# A nanobody against an Acidaminobacter 8-oxo-dGTP diphosphatase

The target is an 8-oxo-dGTP diphosphatase from Acidaminobacter, or possibly one domain of it. The site comprises a loop (residues 46 to 49), a helix bearing Glu52, Asp53, Ile56, Arg57, Phe60 and Glu61, strand residues 66 to 70, Met101 and Ser102, and a loop carrying His105, Ala106 and Leu108.

Target sequence: MKVFGTIEPHVNYIYRPGAYGLLTREDKVGIVKSPLGLFLIGGGIESGESEEDCLIREGFEEAGCALSVGDYLETVDEFVIVKGSLEAYHKRISAYRVEIMSCGHAQLESDHQLLWMDKAEAVASMYLRGQAYLIETYL

Starting nanobody: QVQLAESGGGLVQPGGSLRLSCSASGGNAKLNIAGWYRQAPGKQRELVASILAAKKEITNYADSVKGRFTISRDNVEKRVYLEMNNLKPEDTAVYYCNAVTVRNQYWGQGTQVTVSS

Predicted structure:
């Protein structure tokens, strides 16, 4: 399994498994803009959810879209520390191919926006290096 | 595989109330999102209300129905409800149940709601 970020030996990392979707349209990559930066559509798995359930929920919340979840691709780990806080995360990033079935549902996270970006621009701009790797490798 | 069946439509006077019900049968798929759409003659199908299957119920409503309509679901019985109060002639449409799974989206056959004096 590929590992991204620097692991600090004195830090307690909180385990954060998540599911993320590689989404394309007309040779563009679907990327979610949030206040923190650019991410793949997806997020942390909630209690009682499968990875696929998580993707369906996140598509609805982040983009107001119903996603079809396709093939599993790869899982990578990323270690991140939030500056000035006790928040250090071991993010386990599981990637799937996804497609939009429909949009125009509720978008519940109004500070999130689905964008369509060129692959090279997306790879250069992702907040998480593991997500940039997944875009470059599978798209 | 998943089959959706709507009921509860009919003719009602303005200001009246109706309760639509949608039952899901067939297949084992979890219904991750459920919703109601409507289509009036000559119009595009539009979202009325939607509800997530998550632990916390997260609902959304079209602006035109907020405060008058309430969506709910019963995960044990696999039913989705739309309680429609203070109905207006503009609510006249065919109402469709919609369900979203991890792989597919499903539609019911529709139930007619007519609001007329």
């Amino acid at each position: 399994m590929k590992v991204f970020g620097t692991i600090e030996p004195h830090v307690n990392y909180i385990y954060r498994p998540g599911a993320y979707g590689l989404l394309t349209r007309e040779d563009k990559v679907g990327i979610v803009k949030s206040p923190l930066g650019l991410f793949l559509i997806g997020g942390g798995i909630e209690s009682g959810e499968s990875e696929e359930d998580c993707l369906i929920r996140e598509g609805f919340e982040e983009a107001g879209c119903a996603l079809s979840v396709g093939d599993y691709l790869e899982t990578v780990d990323e270690f991140v520390i939030v500056k000035g806080s006790l928040e250090a995360y071991h993010k386990r990033i599981s990637a799937y191919r996804v497609e939009i079935m429909s949009c125009g549902h509720a978008q519940l996270e109004s500070d999130h926006q689905l964008l369509w970006m060129d692959k090279a621009e997306a790879v250069a701009s992702m907040y998480l290096r593991g997500q940039a790797y997944l875009i470059e490798t599978y798209l | 595989q998943v089959q959706l069946a709507e009921s509860g439509g009919g003719l009602v006077q303005p200001g009246g109330s109706l309760r639509l019900s949608c039952s899901a049968s067939g297949g084992n798929a979890k219904l991750n999102i459920a919703g109601w759409y409507r289509q009036a003659p000559g119009k595009q199908r539009e979202l009325v209300a939607s509800i997530l299957a998550a632990k916390k119920e997260i609902t959304n409503y079209a602006d035109s129905v907020k405060g008058r309509f309430t969506i709910s679901r019963d995960n044990v019985e696999k039913r989705v409800y739309l309680e429609m109060n203070n109905l207006k002639p503009e609510d006249t449409a065919v109402y469709y149940c919609n369900a979203v799974t991890v792989r597919n989206q499903y539609w019911g056959q529709g139930t007619q709601v007519t609001v007329s004096s």

All structures and outcomes here are computed, and none comes from an experiment. Numbering runs sequentially along each chain, not by an antibody scheme. Every substitution is in the binder, and each candidate is built from, and compared with, the best design so far.

## CDR2 and the tip of CDR3

The first candidate carries p.Ile58Arg in CDR2. The starting design has no reliable placement on the target, so Ile58 has no assignable partners. With the substitution, the nanobody is predicted to bind far better. Arg58 forms salt bridges with the target's Glu46 and Glu61, which probably outweigh repulsion from the target's nearby Arg57. This becomes the best design so far.

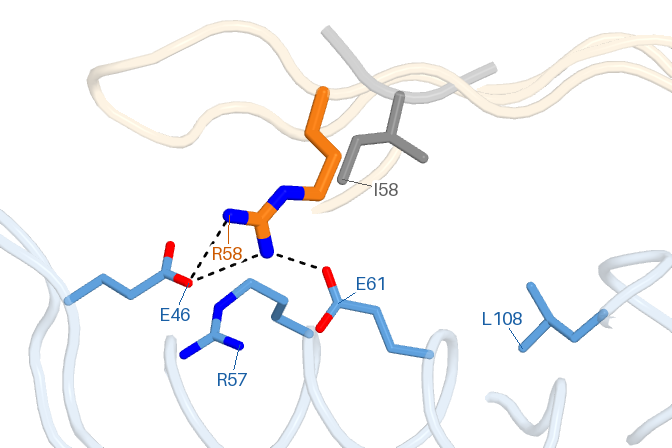
Position 58 in p.Ile58Arg, with the old side chain in gray, the new one in orange and the target's Glu46, Arg57, Glu61 and Leu108 in blue. The close-ups each come from a single predicted structure, whose polar contacts are dashed; the discussion ignores those that don't recur across predictions.

Also in CDR2, p.Lys55Arg replaces a lysine that only grazes the target's Ser47. The change is predicted to be harmless but no help, and is not kept. Arg55 rests against Ser47, apparently to little effect.

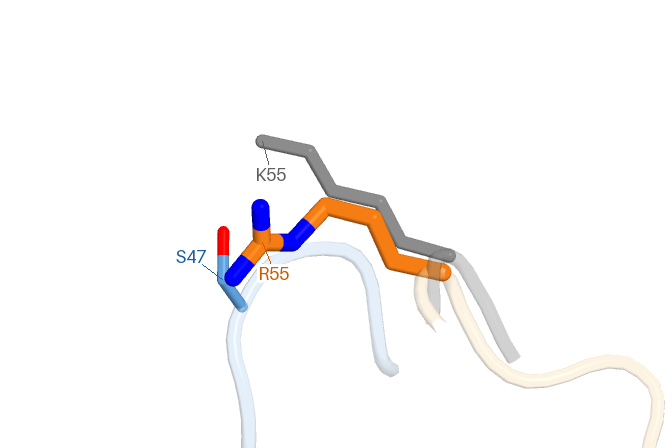
The substitution p.Lys55Arg beside the target's Ser47.

The next candidate combines p.Lys55Thr, p.Arg58Tyr and p.Asn104Met. Lys55 skims the target's Ser47, Arg58 pairs with its Glu46 and Glu61, and Asn104 in CDR3 brushes its Met101. The modelled interface deteriorates sharply. The binder shifts: Thr55 meets the target's Glu49, Tyr58 lies against its Arg57 and Phe60, and Met104 finds no lasting partner. Lys30 and Asn32 of CDR1 also release the target's Asp53. The lost salt bridges are a plausible cause, though the substitutions cannot be separated.

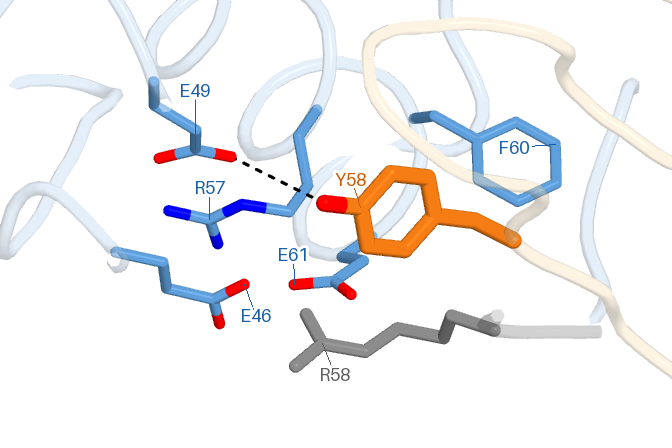
The substitution p.Arg58Tyr among the target's Glu46, Glu49, Arg57, Phe60 and Glu61.

On its own, p.Asn104Leu puts a hydrophobic side chain where asparagine lightly meets the target's Met101. This candidate is expected to be a weaker binder. Leu104 makes the same marginal contact, so the contacts do not explain the decline.

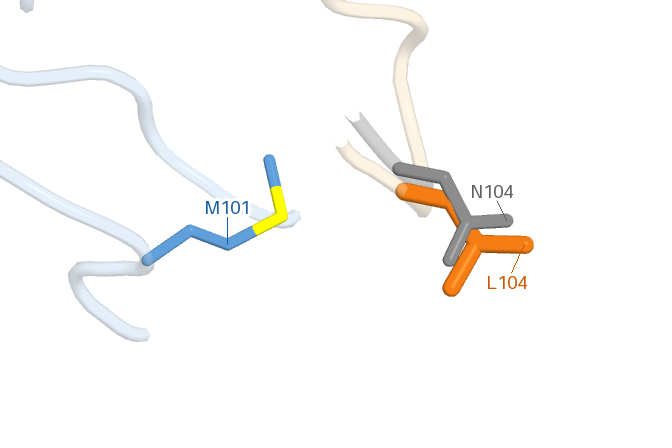
The substitution p.Asn104Leu near the target's Met101.

## The face of the target's helix

Three substitutions come together in p.Asn32Trp, p.Leu52Trp and p.Arg58His. Asn32 hydrogen-bonds to the target's Asp53 and lies against its Ile56, Leu52 rests on its Arg57, and Arg58 bridges its glutamates. The candidate is predicted to bind far worse, and no dependable placement remains. The bulky indoles may crowd the helix, and mostly uncharged histidine is a poor stand-in for arginine, but the blame cannot be divided.

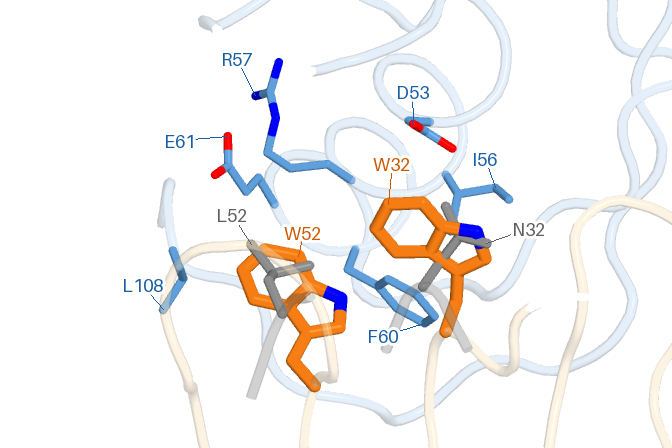
The substitutions p.Leu52Trp and p.Asn32Trp, with the target's Asp53, Ile56, Arg57, Phe60, Glu61 and Leu108.

## CDR3 along the target's strand

In CDR3, p.Arg103Lys alters a residue that forms a salt bridge with the target's Glu52 and hydrogen-bonds through its own backbone to the target's Ser68. It also bonds to the backbone of the target's Val69. The modelled interface is about as good as before, and arginine stays. Lys103 keeps the hydrogen bonds without the salt bridge, so that ion pair appears dispensable.

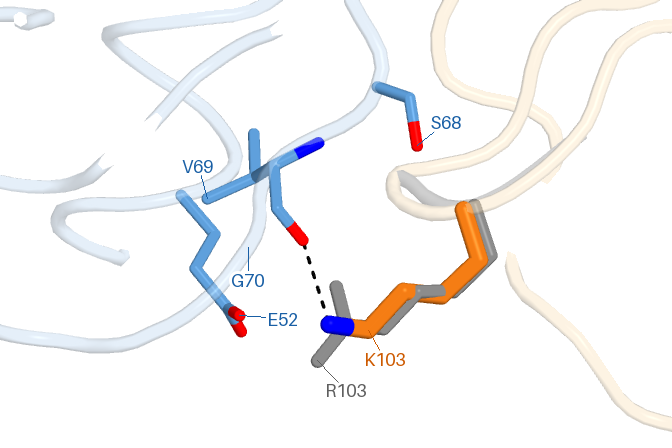
The substitution p.Arg103Lys with the target's Glu52, Ser68, Val69 and Gly70.

With p.Arg103Gln, the same arginine, engaged with the target's Glu52, Ser68 and Val69, gives way to a neutral amide. This is predicted to be harmful. Gln103 retains the same hydrogen bonds as lysine, which suggests that in this orientation a positive charge near Glu52 helps even without a steady salt bridge.

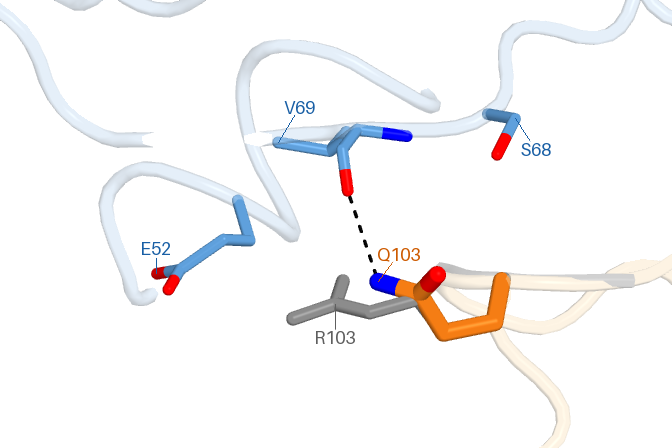
The substitution p.Arg103Gln with the target's Glu52, Ser68 and Val69.

Another candidate joins p.Asn32Leu, p.Asn98Ser and p.Arg103His. Asn32 contacts the target's Asp53 and Ile56, Asn98 grazes its His105, and Arg103 holds its Glu52, Ser68 and Val69. The candidate is predicted to bind about equally well and is not adopted. The binder settles differently, with Leu32 just reaching the target's Met101 and neither Ser98 nor His103 steadily engaged. New contacts may compensate: Ile33 packs against the target's Ala66 and His105, and Tyr37 bonds to the backbone of its Gly104.

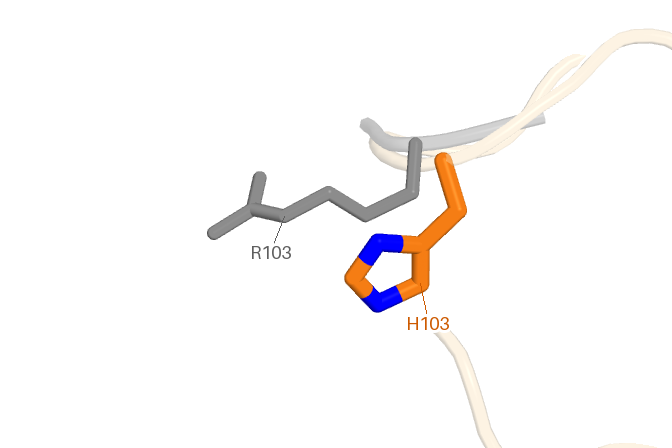
The substitution p.Arg103His, with the old binder overlaid on the new pose and no target residue near enough to draw.

## Around the target's Phe60

The substitution p.Ser50Tyr arrives with p.Lys55Arg and p.Arg103Lys. Ser50 in CDR2 has no stable partner, Lys55 skims the target's Ser47, and Arg103 engages its Glu52, Ser68 and Val69. The modelled interface improves, and all three are carried forward. Tyr50 packs against the target's Phe60 and hydrogen-bonds to the backbone of its Ala106. Arg55 remains marginal, and Lys103 keeps only the hydrogen bonds. Since those two were each neutral alone, the tyrosine is the likeliest contributor, although it is never tested singly.

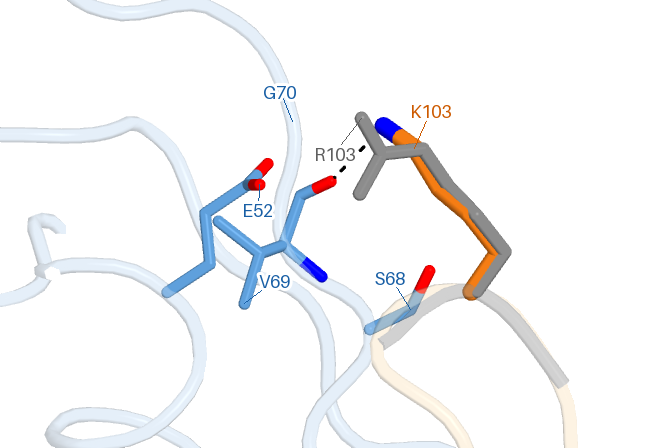
The p.Arg103Lys component of this candidate, with the target's Glu52, Ser68, Val69 and Gly70.

Next come p.Tyr50Phe, p.Val100Ile and p.Asn104Gln. Tyr50 contacts the target's Phe60 and Ala106, Val100 in CDR3 sits against its Phe60 and Ala66, and Asn104 brushes its Met101. Despite the conservative chemistry, a much weaker binder is expected. Phe50 packs against the target's Phe60, Ala106 and Leu108 but lacks the hydrogen bond. Ile100 and Gln104 keep their predecessors' partners, and Arg55 even gains a salt bridge with the target's Glu46. The missing hydroxyl or extra bulk at position 100 might matter, but the contacts hardly account for so large a drop.

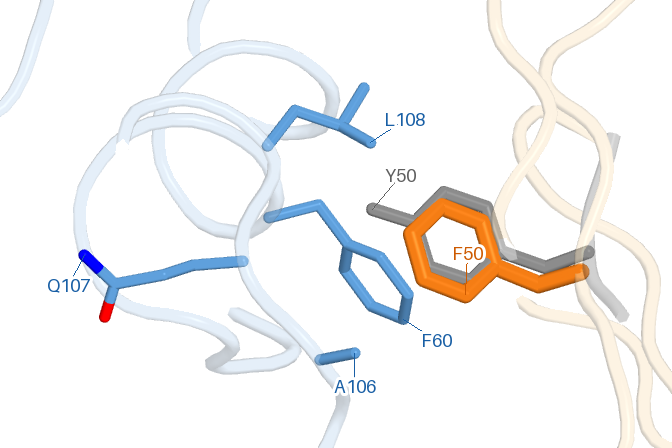
The substitution p.Tyr50Phe with the target's Phe60, Ala106, Gln107 and Leu108.

A further candidate contains p.Asn32Arg, p.Asn98Tyr and p.Val100Ala. Asn32 touches the target's Asp53 and Ile56, Asn98 grazes its His105, and Val100 covers its Phe60 and Ala66. Together they are predicted to be harmful. Arg32 forms a salt bridge with Asp53 while the binder's Lys30 loses its own, and Tyr98 packs against Phe60 and His105. Ala100 only brushes the target's Met101, and Lys103 loses its bond to the target's Ser68. An exchanged salt bridge and lost valine packing may explain why the new contacts fall short.

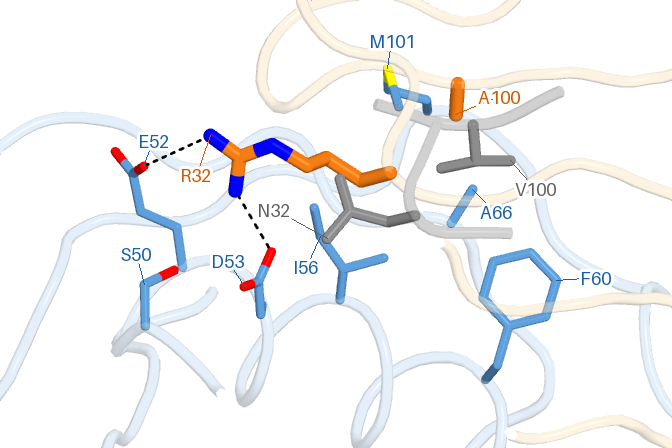
The substitutions p.Asn32Arg and p.Val100Ala, with target residues including Asp53, Ile56, Phe60, Ala66 and Met101.

The set p.Ile33Tyr, p.Arg55Asn and p.Asn104Asp spans all three CDRs. Ile33 nestles against the target's Ile56 and Phe60, while Arg55 and Asn104 barely reach its Ser47 and Met101, respectively. The result is predicted to bind much worse. Tyr33 keeps the packing and hydrogen-bonds to the target's Asp53, Asn55 bonds to its Glu46, and Asp104 stays peripheral. However, Lys30 loses its salt bridge, and Asn32 lets go of Asp53 and Ile56. The larger ring may displace its CDR1 neighbors, though the added negative charge could also contribute.

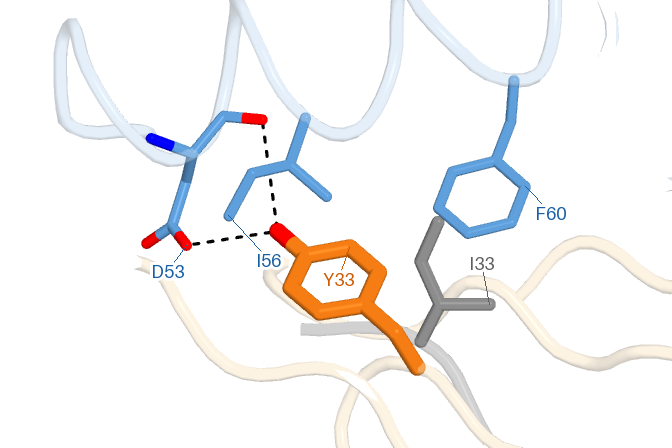
The substitution p.Ile33Tyr with the target's Asp53, Ile56 and Phe60.

The following candidate brings p.Tyr50Ile, p.Arg55Val and p.Asn98Tyr. Tyr50 contacts the target's Phe60 and Ala106, Arg55 skims its Ser47, and Asn98 grazes its His105. It is expected to be a stronger binder and becomes the best design so far. Ile50 still packs against Phe60, so a hydrogen bond from this position is not essential. Val55 fits against the target's Ser47 and Gly48, and Tyr98 lies against Phe60 and His105, hydrogen-bonding to the latter. Leu52 also reaches the target's Glu61. Fuller packing is a plausible reason, but no one substitution can claim the gain.

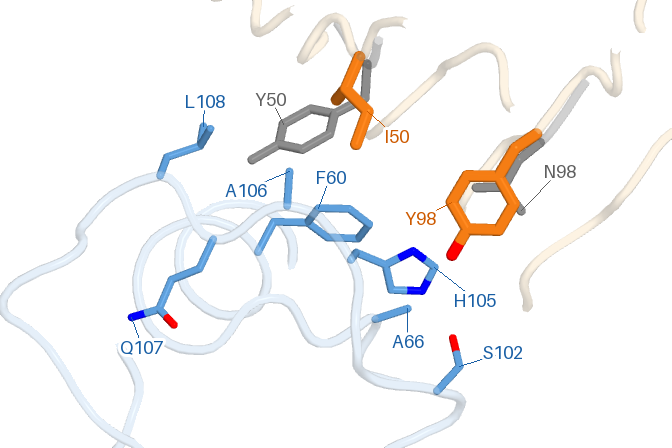
The substitutions p.Tyr50Ile and p.Asn98Tyr, with target residues including Phe60, Ala66, His105, Ala106 and Leu108.

## CDR1, CDR2 and the acidic residues

In CDR1, p.Lys30Asn replaces a lysine that lies against the target's Asp53 and forms a salt bridge with it. The modelled interface deteriorates. Short, neutral Asn30 makes no persistent contact, and Val100 slips off the target's Ala66. The lost ion pair is the likely cause.

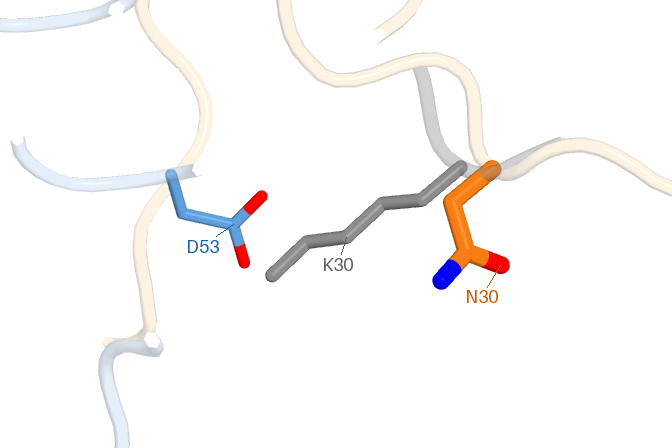
The substitution p.Lys30Asn near the target's Asp53.

The substitution p.Lys30His puts an imidazole in place of the same lysine, partner to the target's Asp53. It too is predicted to bind worse. His30 scarcely reaches the aspartate, so both replacements suggest a need for length and positive charge.

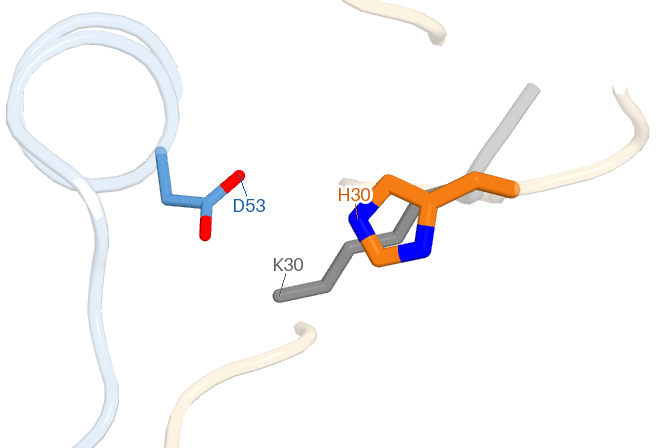
The substitution p.Lys30His near the target's Asp53.

The substitutions p.Val55Lys, p.Arg58Ile and p.Tyr98Asn restore starting residues. Val55 packs against the target's Ser47 and Gly48, Arg58 pairs with its Glu46 and Glu61, and Tyr98 contacts its Phe60 and His105. The reversal is predicted to be very harmful. Lys55 touches only Gly48, and neither Ile58 nor Asn98 holds a partner. Losing Arg58 probably matters, given its effect alone, though the other changes may add to the cost.

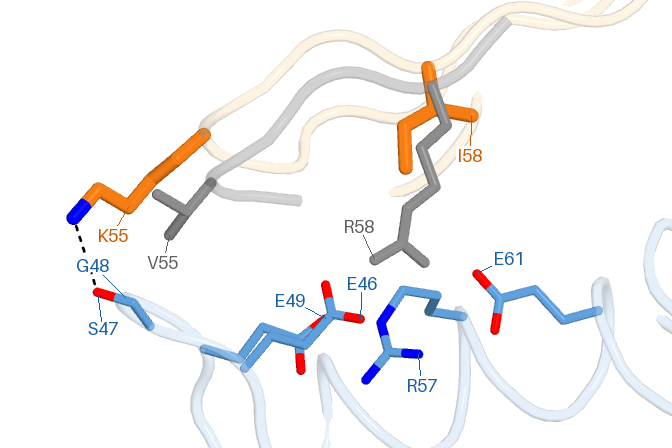
The substitutions p.Val55Lys and p.Arg58Ile, with the target's Glu46, Ser47, Gly48, Glu49, Arg57 and Glu61.

## The interface as a whole

The best design overall carries p.Ser50Ile, p.Lys55Val, p.Ile58Arg, p.Asn98Tyr and p.Arg103Lys. It is predicted to bind far better than the starting nanobody, with a confidently modelled interface.

Final sequence: QVQLAESGGGLVQPGGSLRLSCSASGGNAKLNIAGWYRQAPGKQRELVAIILAAVKERTNYADSVKGRFTISRDNVEKRVYLEMNNLKPEDTAVYYCYAVTVKNQYWGQGTQVTVSS

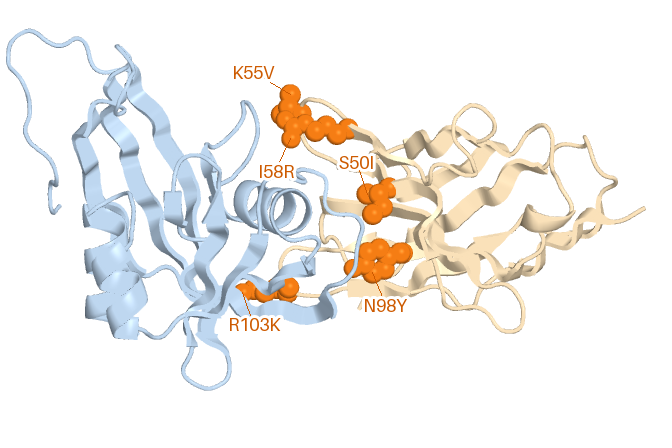
The final complex, with the target in pale blue, the binder in pale orange and the side chains that differ from the start as orange spheres.

The predictions favor long, positively charged side chains facing the target's acidic residues: Arg58 for Glu46 and Glu61, Lys30 for Asp53, and lysine or arginine at binder position 103 near Glu52. The binder's Asn32 adds a hydrogen bond to Asp53, while its Val102 and Lys103 hydrogen-bond to the target's strand around Val69.

They also favor hydrophobic cover for the target's Phe60, supplied by the binder's Ile33, Ile50, Tyr98 and Val100, with Tyr98 also bonding to the target's His105. Compact Val55 fits against the target's Ser47 and Gly48. The evidence for these residues comes from combined substitutions, so it is less firm.

The predictions argue against removing the charge at binder positions 30 and 58, and against glutamine at 103 or leucine at 104. Bulky aromatics at 32, 33 or 52, and resizing Val100, also warrant caution, although they appear only in combinations. New contacts tend not to pay when they come at the cost of established salt bridges.